# Mutating a nanobody against a uracil-DNA glycosylase-like protein

A single tryptophan, set in a loop among residues from two helical stretches, marks this site on a bacterial uracil-DNA glycosylase-like domain-containing protein. The binder is a nanobody, which meets the site with its three variable loops, CDR1, CDR2 and CDR3.

Target sequence: MPELFVKQLASYHAPGVFNPWSETDPQNDRGPQGPQIRRAQLQQYLAERIGKAKLLLVAEAIGYQGGHFSGIPMTSERLLLGGLKGKGILPEHAIAGITPQRTSREEVRRDGFTEPTATIVWGFFADNAQDPRSFVLWNAFPWHPYKPAAGLLSNRTPSDEELMDGHRVLHRMIELGSFTRIVAVGKKSASQLATLGIAACEVRHPANGGAGLFRRQMAELLKGV

Starting nanobody: QVQLVESGGGLVQAGGSLRLSCAASGYTIDLLDMGWYRQAPGKERELVAGISGDDGSTYYADSVKGRFTISRDNAKNTVYLQMNSLKPEDTAVYYCAARAIFSRTYNYWGQGTQVTVSS

In silico complex, binder last:
Amino acid sequence: MPELFVKQLASYHAPGVFNPWSETDPQNDRGPQGPQIRRAQLQQYLAERIGKAKLLLVAEAIGYQGGHFSGIPMTSERLLLGGLKGKGILPEHAIAGITPQRTSREEVRRDGFTEPTATIVWGFFADNAQDPRSFVLWNAFPWHPYKPAAGLLSNRTPSDEELMDGHRVLHRMIELGSFTRIVAVGKKSASQLATLGIAACEVRHPANGGAGLFRRQMAELLKGV
Amino acid sequence: QVQLVESGGGLVQAGGSLRLSCAASGYTIDLLDMGWYRQAPGKERELVAGISGDDGSTYYADSVKGRFTISRDNAKNTVYLQMNSLKPEDTAVYYCAARAIFSRTYNYWGQGTQVTVSS
């Protein structure tokens, strides 16, 4: 079930877009197995959640600090390698059925990249004792848009045309799951879900001083789940 | 990378039938939307039929509805266009095209096969 979906994600290619599930990062991956590892990690993440998770959180796009190396949306490689244990965030919160594998070279970042927004989101669920299988984290554009002149360790906003491809994926994700609540993380995500006619609750994006409001809005939302 | 190879074109009398084949390699066709485009001399390419790898749903241009049937054989990784009740205005080069399921644009193209319908 998730296996076909992950293969379909891996088949996507576009200029200025890195696909974690089919492409090797020639400068920053340890070796050629990066795509295989990232596919296996996403497939396991979804297999543990599809059919039981009732909550879907949608942010904008994958970045190099998160899903580019981990293969899992809004999930940093540092999390998977155990580097967030001090914040109460454990690798088995993300995936338990396989042992996570590092895909980035240690020379690029010794302990793996971390994504501050993702850390706040995972930390919220851990701090509120939520079952980590009760939610799915996703992106409106589920691949990594980068700046070609700056290289693969850069991020850019996906174009409106690129987001149309991501909307096809989001529709399929919703069909695969049993979500009763969809949460838009930030105004841009909320606008995109509204364009698709998808009923969603908007919460403040945690970036730029938004973490406190994000946590309060999410806590209120969970009381109604 | 997807590679597409068409076959089955030729000369046929009006009212006749042809079956075009498109063999794909690189990806299995359940990962692709596939379609047949045609281009008559002096005209732009037009999509005449499509089939989704996702759910097998089909599309037909109005000019070919009821006469053309698109189908797939996953075991042979091949898409077919059965063309019945052919008309001289169906004369064109027919191209197989594919896109990843989630892509909005057809990025993979075959070399084309000529179909000529004589009156």
């Amino acid at each position: 079930m998730p296996e076909l979906f992950v293969k379909q994600l891996a088949s996507y290619h576009a200029p200025g877009v890195f696909n974690p599930w089919s492409e090797t990062d020639p400068q920053n991956d340890r070796g050629p197995q990066g795509p295989q590892i990232r596919r296996a990690q996403l497939q396991q993440y979804l297999a543990e959640r599809i059919g039981k998770a009732k909550l879907l959180l949608v942010a904008e796009a994958i970045g190099y600090q998160g899903g580019h190396f981990s293969g899992i949306p809004m999930t940093s490689e540092r999390l998977l390698l155990g580097g967030l244990k001090g914040k109460g965030i454990l690798p088995e919160h993300a995936i338990a059925g396989i042992t996570p594998q590092r895909t980035s070279r240690e020379e690029v970042r010794r302990d793996g990249f971390t994504e501050p927004t993702a850390t706040i989101v995972w930390g919220f669920f851990a701090d509120n004792a939520q079952d980590p299988r009760s939610f799915v984290l996703w992106n409106a554009f589920p691949w990594h848009p980068y700046k070609p002149a700056a290289g693969l360790l850069s991020n850019r906003t996906p174009s409106d045309e690129e987001l149309m491809d991501g909307h096809r994926v989001l529709h399929r994700m919703i069909e695969l799951g049993s979500f009763t609540r969809i949460v838009a993380v930030g105004k841009k995500s909320a606008s995109q879900l509204a364009t698709l006619g998808i009923a969603a609750c908007e919460v403040r994006h945690p970036a730029n001083g938004g973490a406190g409001l994000f946590r309060r809005q999410m806590a209120e939302l969970l009381k109604g789940v | 990378q997807v590679q597409l190879v068409e076959s089955g074109g030729g000369l046929v009398q009006a009212g006749g039938s042809l079956r075009l084949s498109c063999a794909a390699s690189g990806y299995t066709i359940d990962l692709l939307d596939m379609g047949w485009y045609r281009q008559a001399p002096g005209k732009e390419r037009e999509l005449v039929a499509g089939i989704s790898g996702d759910d097998g749903s089909t599309y037909y241009a109005d000019s070919v509805k009821g006469r053309f049937t698109i189908s797939r054989d996953n075991a042979k990784n091949t898409v077919y266009l059965q063309m019945n009740s052919l008309k001289p205005e169906d004369t064109a080069v027919y191209y197989c095209a594919a896109r990843a399921i989630f892509s909005r644009t057809y990025n993979y193209w075959g070399q084309g096969t000529q179909v000529t319908v004589s009156s």

Residues are numbered sequentially along each chain, not by an antibody scheme. Each round mutates the best design so far and is judged against it. However plausible they seem, all structures and binding effects here are computed predictions, not measurements.

Round 1. The binder's Phe102, in CDR3, is mutated to Trp. The phenylalanine nestles among the target's Phe5, Gln8, Leu9, Trp143, Arg168, Val169 and Arg172. The variant is predicted to bind far worse and is dropped. It has no reliable modelled position on the target, but a likely explanation is that this largely nonpolar pocket cannot take tryptophan's larger double ring.

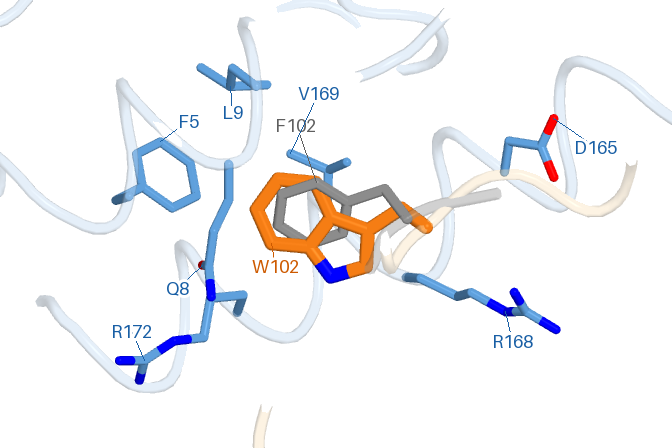
Phe102 to Trp, with the old side chain in gray, the new one in orange, and target residues including Phe5, Leu9 and Val169 in blue. Here and below, any dashes link polar atoms that lie close in one sampled model; the discussion ignores those that don't recur across predictions.

Round 2. Two binder mutations come together, Leu31 to Pro in CDR1 and Ser103 to Asp in CDR3. The leucine lies against the target's Lys7 and Gln8, and the serine against its Tyr12. The result is a far poorer predicted binder that cannot be placed with confidence. Proline may distort its loop, or aspartate may be repelled by the target's Asp165.

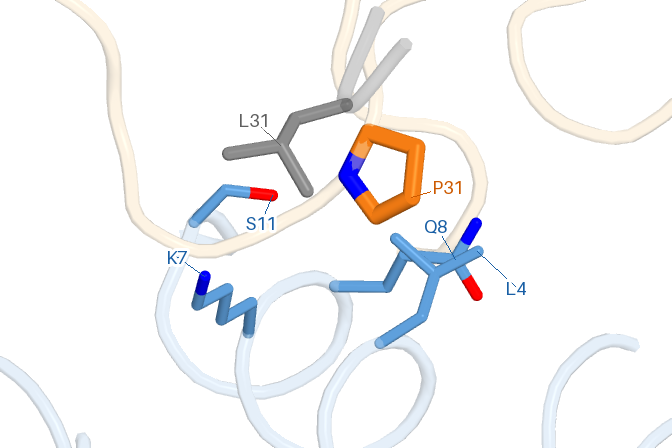
Leu31 to Pro, laid onto the earlier design's pose, with target Leu4, Lys7, Gln8 and Ser11.

Round 3. The binder takes Asp54 to Ser in CDR2 and Arg104 to Lys in CDR3. Asp54 hydrogen-bonds to target Gln8 and forms a salt bridge with Arg172. Arg104 rests against the target's Glu161 and Asp165, with hydrogen bonds to both and a salt bridge to the latter. This pair is predicted to bind much worse, and its contacts are uncertain. Serine gives up a charge pairing, while lysine, though still positive, offers fewer hydrogen bonds than arginine; either could be responsible.

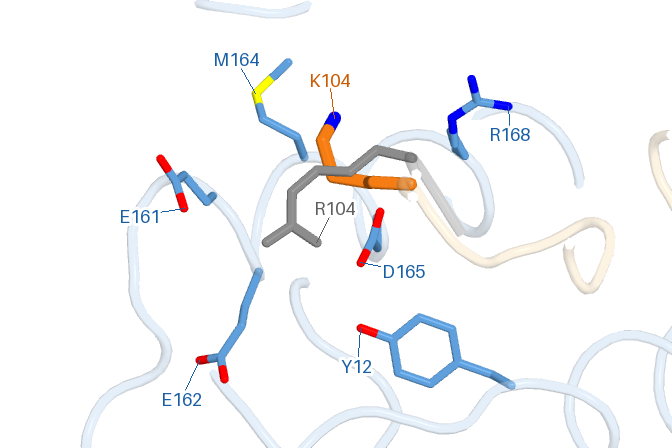
Arg104 to Lys, overlaid on the earlier pose, with target Glu161, Met164 and Asp165.

Round 4. The same binder positions change again, Asp54 to Phe and Arg104 to Val, replacing the salt-bridge partners of target Arg172 and Asp165. A far poorer predicted binder results, with no dependable bound arrangement. Nonpolar side chains probably cannot satisfy these charged residues, although the two effects cannot be separated.

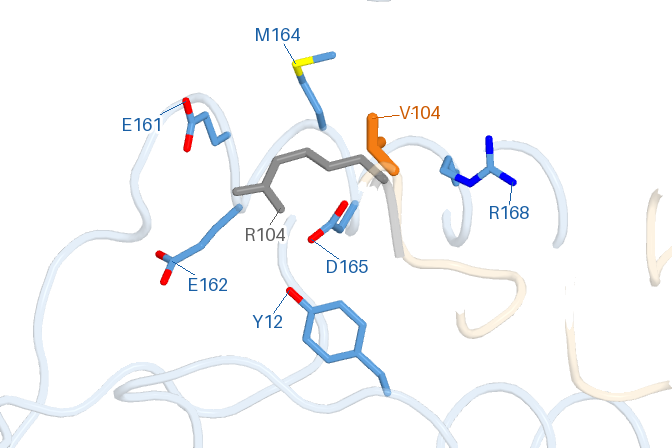
Arg104 to Val, with target Glu161, Asp165 and Arg168.

Round 5. CDR3 receives Phe102 to Met and Arg104 to Glu. The first original residue fills the target's pocket, and the second engages its acidic Glu161 and Asp165. The variant is predicted to bind far worse, and its placement is unclear. Flexible methionine may fill the pocket less well than a flat ring, and glutamate would face charges of its own sign.

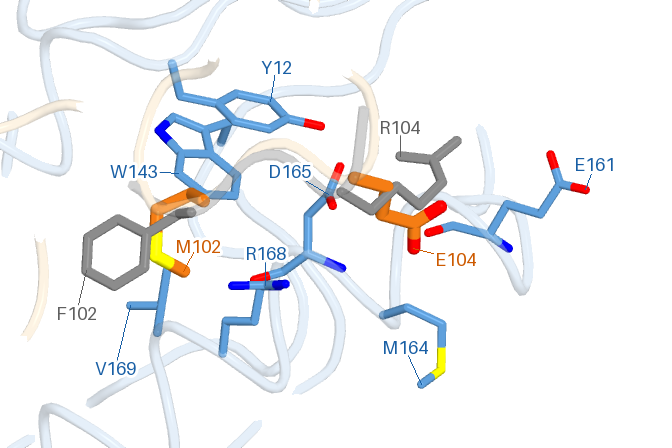
Phe102 to Met and Arg104 to Glu, laid onto the earlier pose, with target Trp143, Glu161, Asp165 and Val169.

Round 6. The binder mutations are Asp30 to Phe in CDR1 and Ala100 to Asp in CDR3. Asp30 has no lasting contact with the target, whereas Ala100 touches its Ser11. Together they give a much poorer predicted binder, without a trustworthy model of the complex. Burying a charge where alanine sat could be costly, but the new phenylalanine may also contribute.

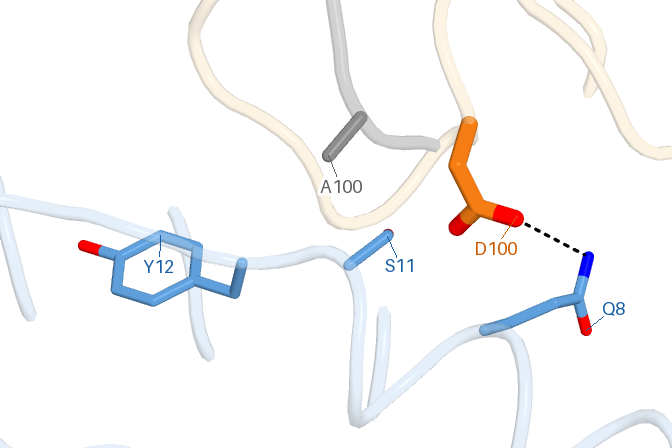
Ala100 to Asp, with target Gln8, Ser11 and Tyr12.

Round 7. Tyr27 to His in CDR1 accompanies Arg99 to Asp in CDR3. The tyrosine leans on target Ser11 and hydrogen-bonds to His13, while the arginine sits near the target's similarly charged Arg168. This design is predicted to bind far worse and finds no convincing position. Reversing the charge looks attractive on paper, but any benefit may be outweighed by a disturbed CDR3 or by losing the tyrosine.

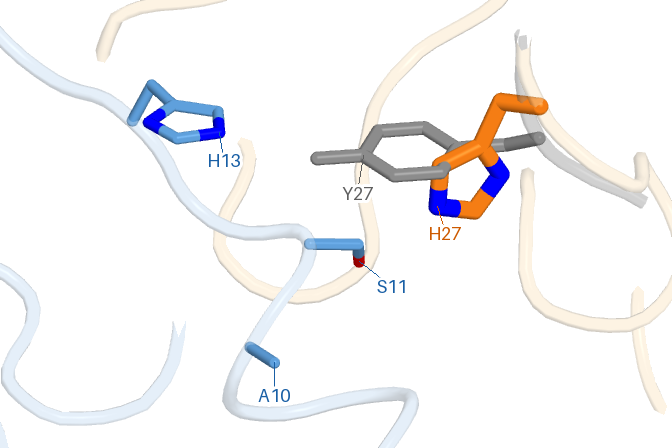
Tyr27 to His, superimposed on the earlier pose, with target Ala10, Ser11 and His13.

Round 8. The binder takes Leu31 to Tyr, beside target Lys7 and Gln8, and Arg99 to Trp, near target Arg168. The outcome is a far poorer predicted binder whose contacts cannot be read reliably. Either aromatic ring might crowd its surroundings.

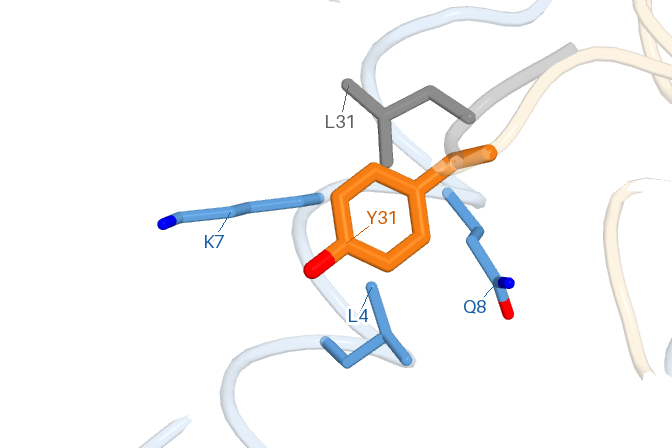
Leu31 to Tyr, laid onto the earlier pose, with target Leu4, Lys7 and Gln8.

Round 9. Leu31 to Phe comes alone, changing the binder residue that rests on target Lys7 and Gln8. It is predicted to bind much worse, so the starting nanobody remains the best design so far. No clear bound structure emerges, but this single mutation suggests that a ring fits poorly against the helix, which may also help explain round 8.

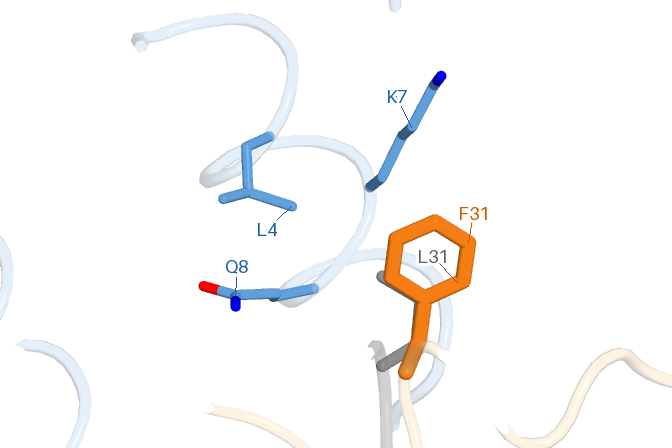
Leu31 to Phe, with target Leu4, Lys7 and Gln8.

Round 10. The binder combines Leu31 to Ile with Ser103 to Arg. The leucine contacts target Lys7 and Gln8, and the serine contacts Tyr12. This variant is a better predicted binder, and both mutations are carried forward. Ile31 keeps the same neighbours, while Arg103 stays against Tyr12 and adds a hydrogen bond to the backbone of target His13. Meanwhile, binder Arg104 loses its packing against Asp165. Arginine's longer reach is a plausible source of the gain, but isoleucine's different branching could matter too.

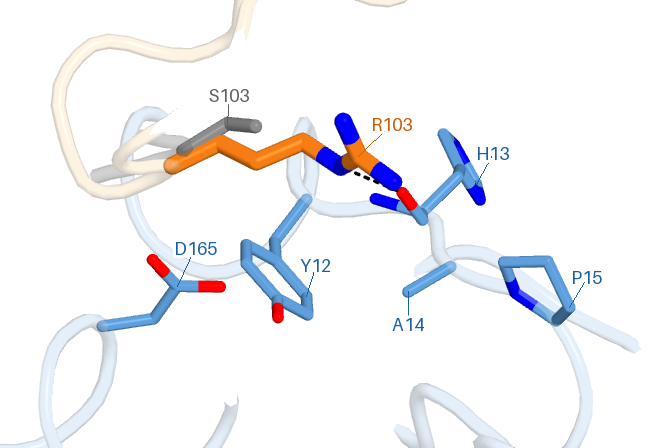
Ser103 to Arg, with target Tyr12, His13 and Asp165.

Round 11. The only mutation is Arg99 to Lys, at the binder position close to target Arg168. The variant is predicted to bind better and becomes the best design so far. Lysine still places a positive charge near Arg168, so the contacts do not explain the improvement.

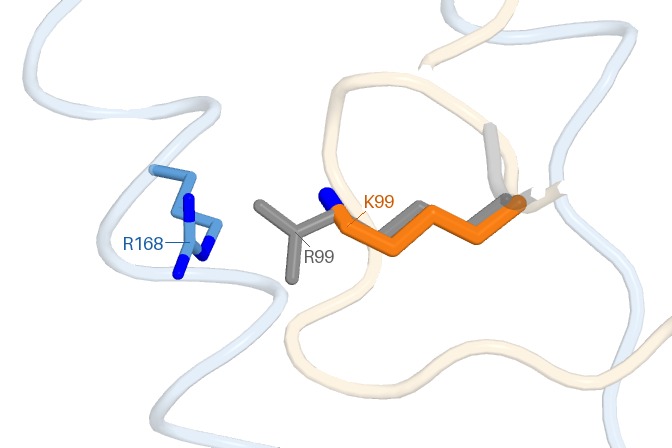
Arg99 to Lys, with target Arg168.

Round 12. The mutation Ala100 to Glu replaces a binder residue that now touches both Ser11 and Tyr12 of the target. It yields a far poorer predicted binder and is discarded. Glutamate touches the same two residues. Elsewhere, binder Asp30 gains a salt bridge to target Lys7, and binder Tyr27 shifts a hydrogen bond from the backbone of Ala10 to that of Ser11. These contacts show no obvious fault; the cost may lie in confining a larger, charged side chain without a partner.

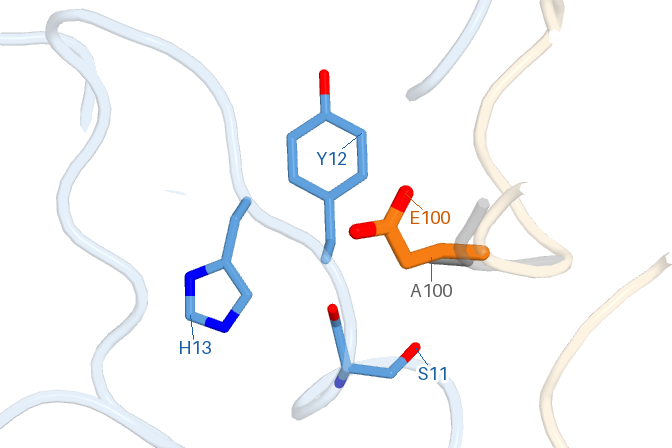
Ala100 to Glu, with target Ser11, Tyr12 and His13.

Round 13. The binder receives Tyr27 to Lys and Ala100 to Ser. The tyrosine lies against target Ser11 and His13, hydrogen-bonding to His13 and the backbone of Ala10, while the alanine touches Ser11 and Tyr12. The pair is predicted to bind better, and both are kept. Lys27 only grazes Ala10 and Ser11, and Ser100 rests on Tyr12. In CDR3, Phe102 trades contact with target Arg172 for renewed contact with Trp143, the backbone of Arg103 hydrogen-bonds to target Arg168, and Arg104 settles against that same residue. CDR3 may therefore sit more favorably, though neither mutation can be credited alone.

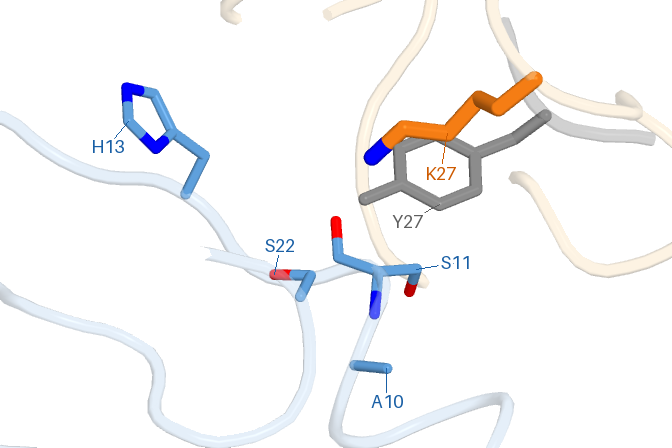
Tyr27 to Lys, with target Ala10, Ser11 and His13.

Round 14. The binder mutations are Asp54 to Ser and Ser100 to Asp. Asp54 forms a salt bridge with target Arg172, and Ser100 touches Tyr12. This variant is predicted to bind far worse, and neither mutation is retained. Ser54 makes a hydrogen bond to Arg172, and Asp100 contacts Ser11 and Tyr12. CDR1 gains contacts with target Lys7, Gln8 and Ser11, but binder Arg104 stops packing against Arg168, and binder Asn107 loses a hydrogen bond to the backbone of His13. The lost salt bridge may matter, as may the acid at position 100, echoing rounds 6 and 12.

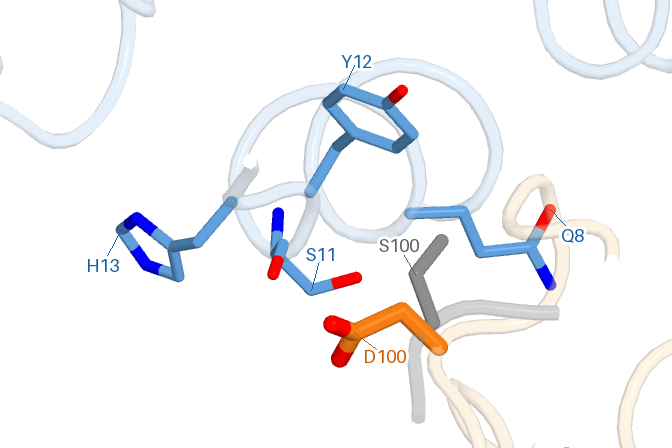
Ser100 to Asp, with target Gln8, Ser11, Tyr12 and His13.

The best design overall comes from round 13 and is a far better predicted binder than the starting nanobody, with a confidently modelled interface. It carries Tyr27 to Lys, Leu31 to Ile, Arg99 to Lys, Ala100 to Ser and Ser103 to Arg.

Final nanobody: QVQLVESGGGLVQAGGSLRLSCAASGKTIDILDMGWYRQAPGKERELVAGISGDDGSTYYADSVKGRFTISRDNAKNTVYLQMNSLKPEDTAVYYCAAKSIFRRTYNYWGQGTQVTVSS

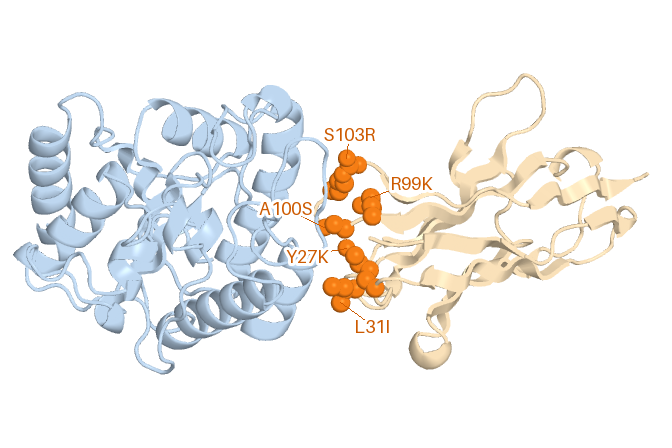
The whole final complex, with the target in pale blue, the binder in pale orange and the side chains that differ from the start as orange spheres.

For this target, the predictions favor an interface carried by CDR3. At its centre, binder position 102 suits phenylalanine, in the pocket lined by the target's Phe5, Leu9, Trp143 and Val169. Arginine at 103 reaches target Tyr12 and His13, arginine at 104 lies along Met164, Asp165 and Arg168, and position 100 suits a small, uncharged side chain. Lysine is preferred to arginine at 99, for reasons that are unclear. Outside CDR3, the favored design has a branched aliphatic residue at 31 and aspartates at 30 and 54 to pair with target Lys7 and Arg172, and it does without a tyrosine at 27.

The clearest things to avoid, each predicted from a single mutation, are tryptophan at 102, phenylalanine at 31 and glutamate at 100. The predictions also favor leaving the binder's Asp54 and Arg104 in place, although that evidence comes only from paired mutations.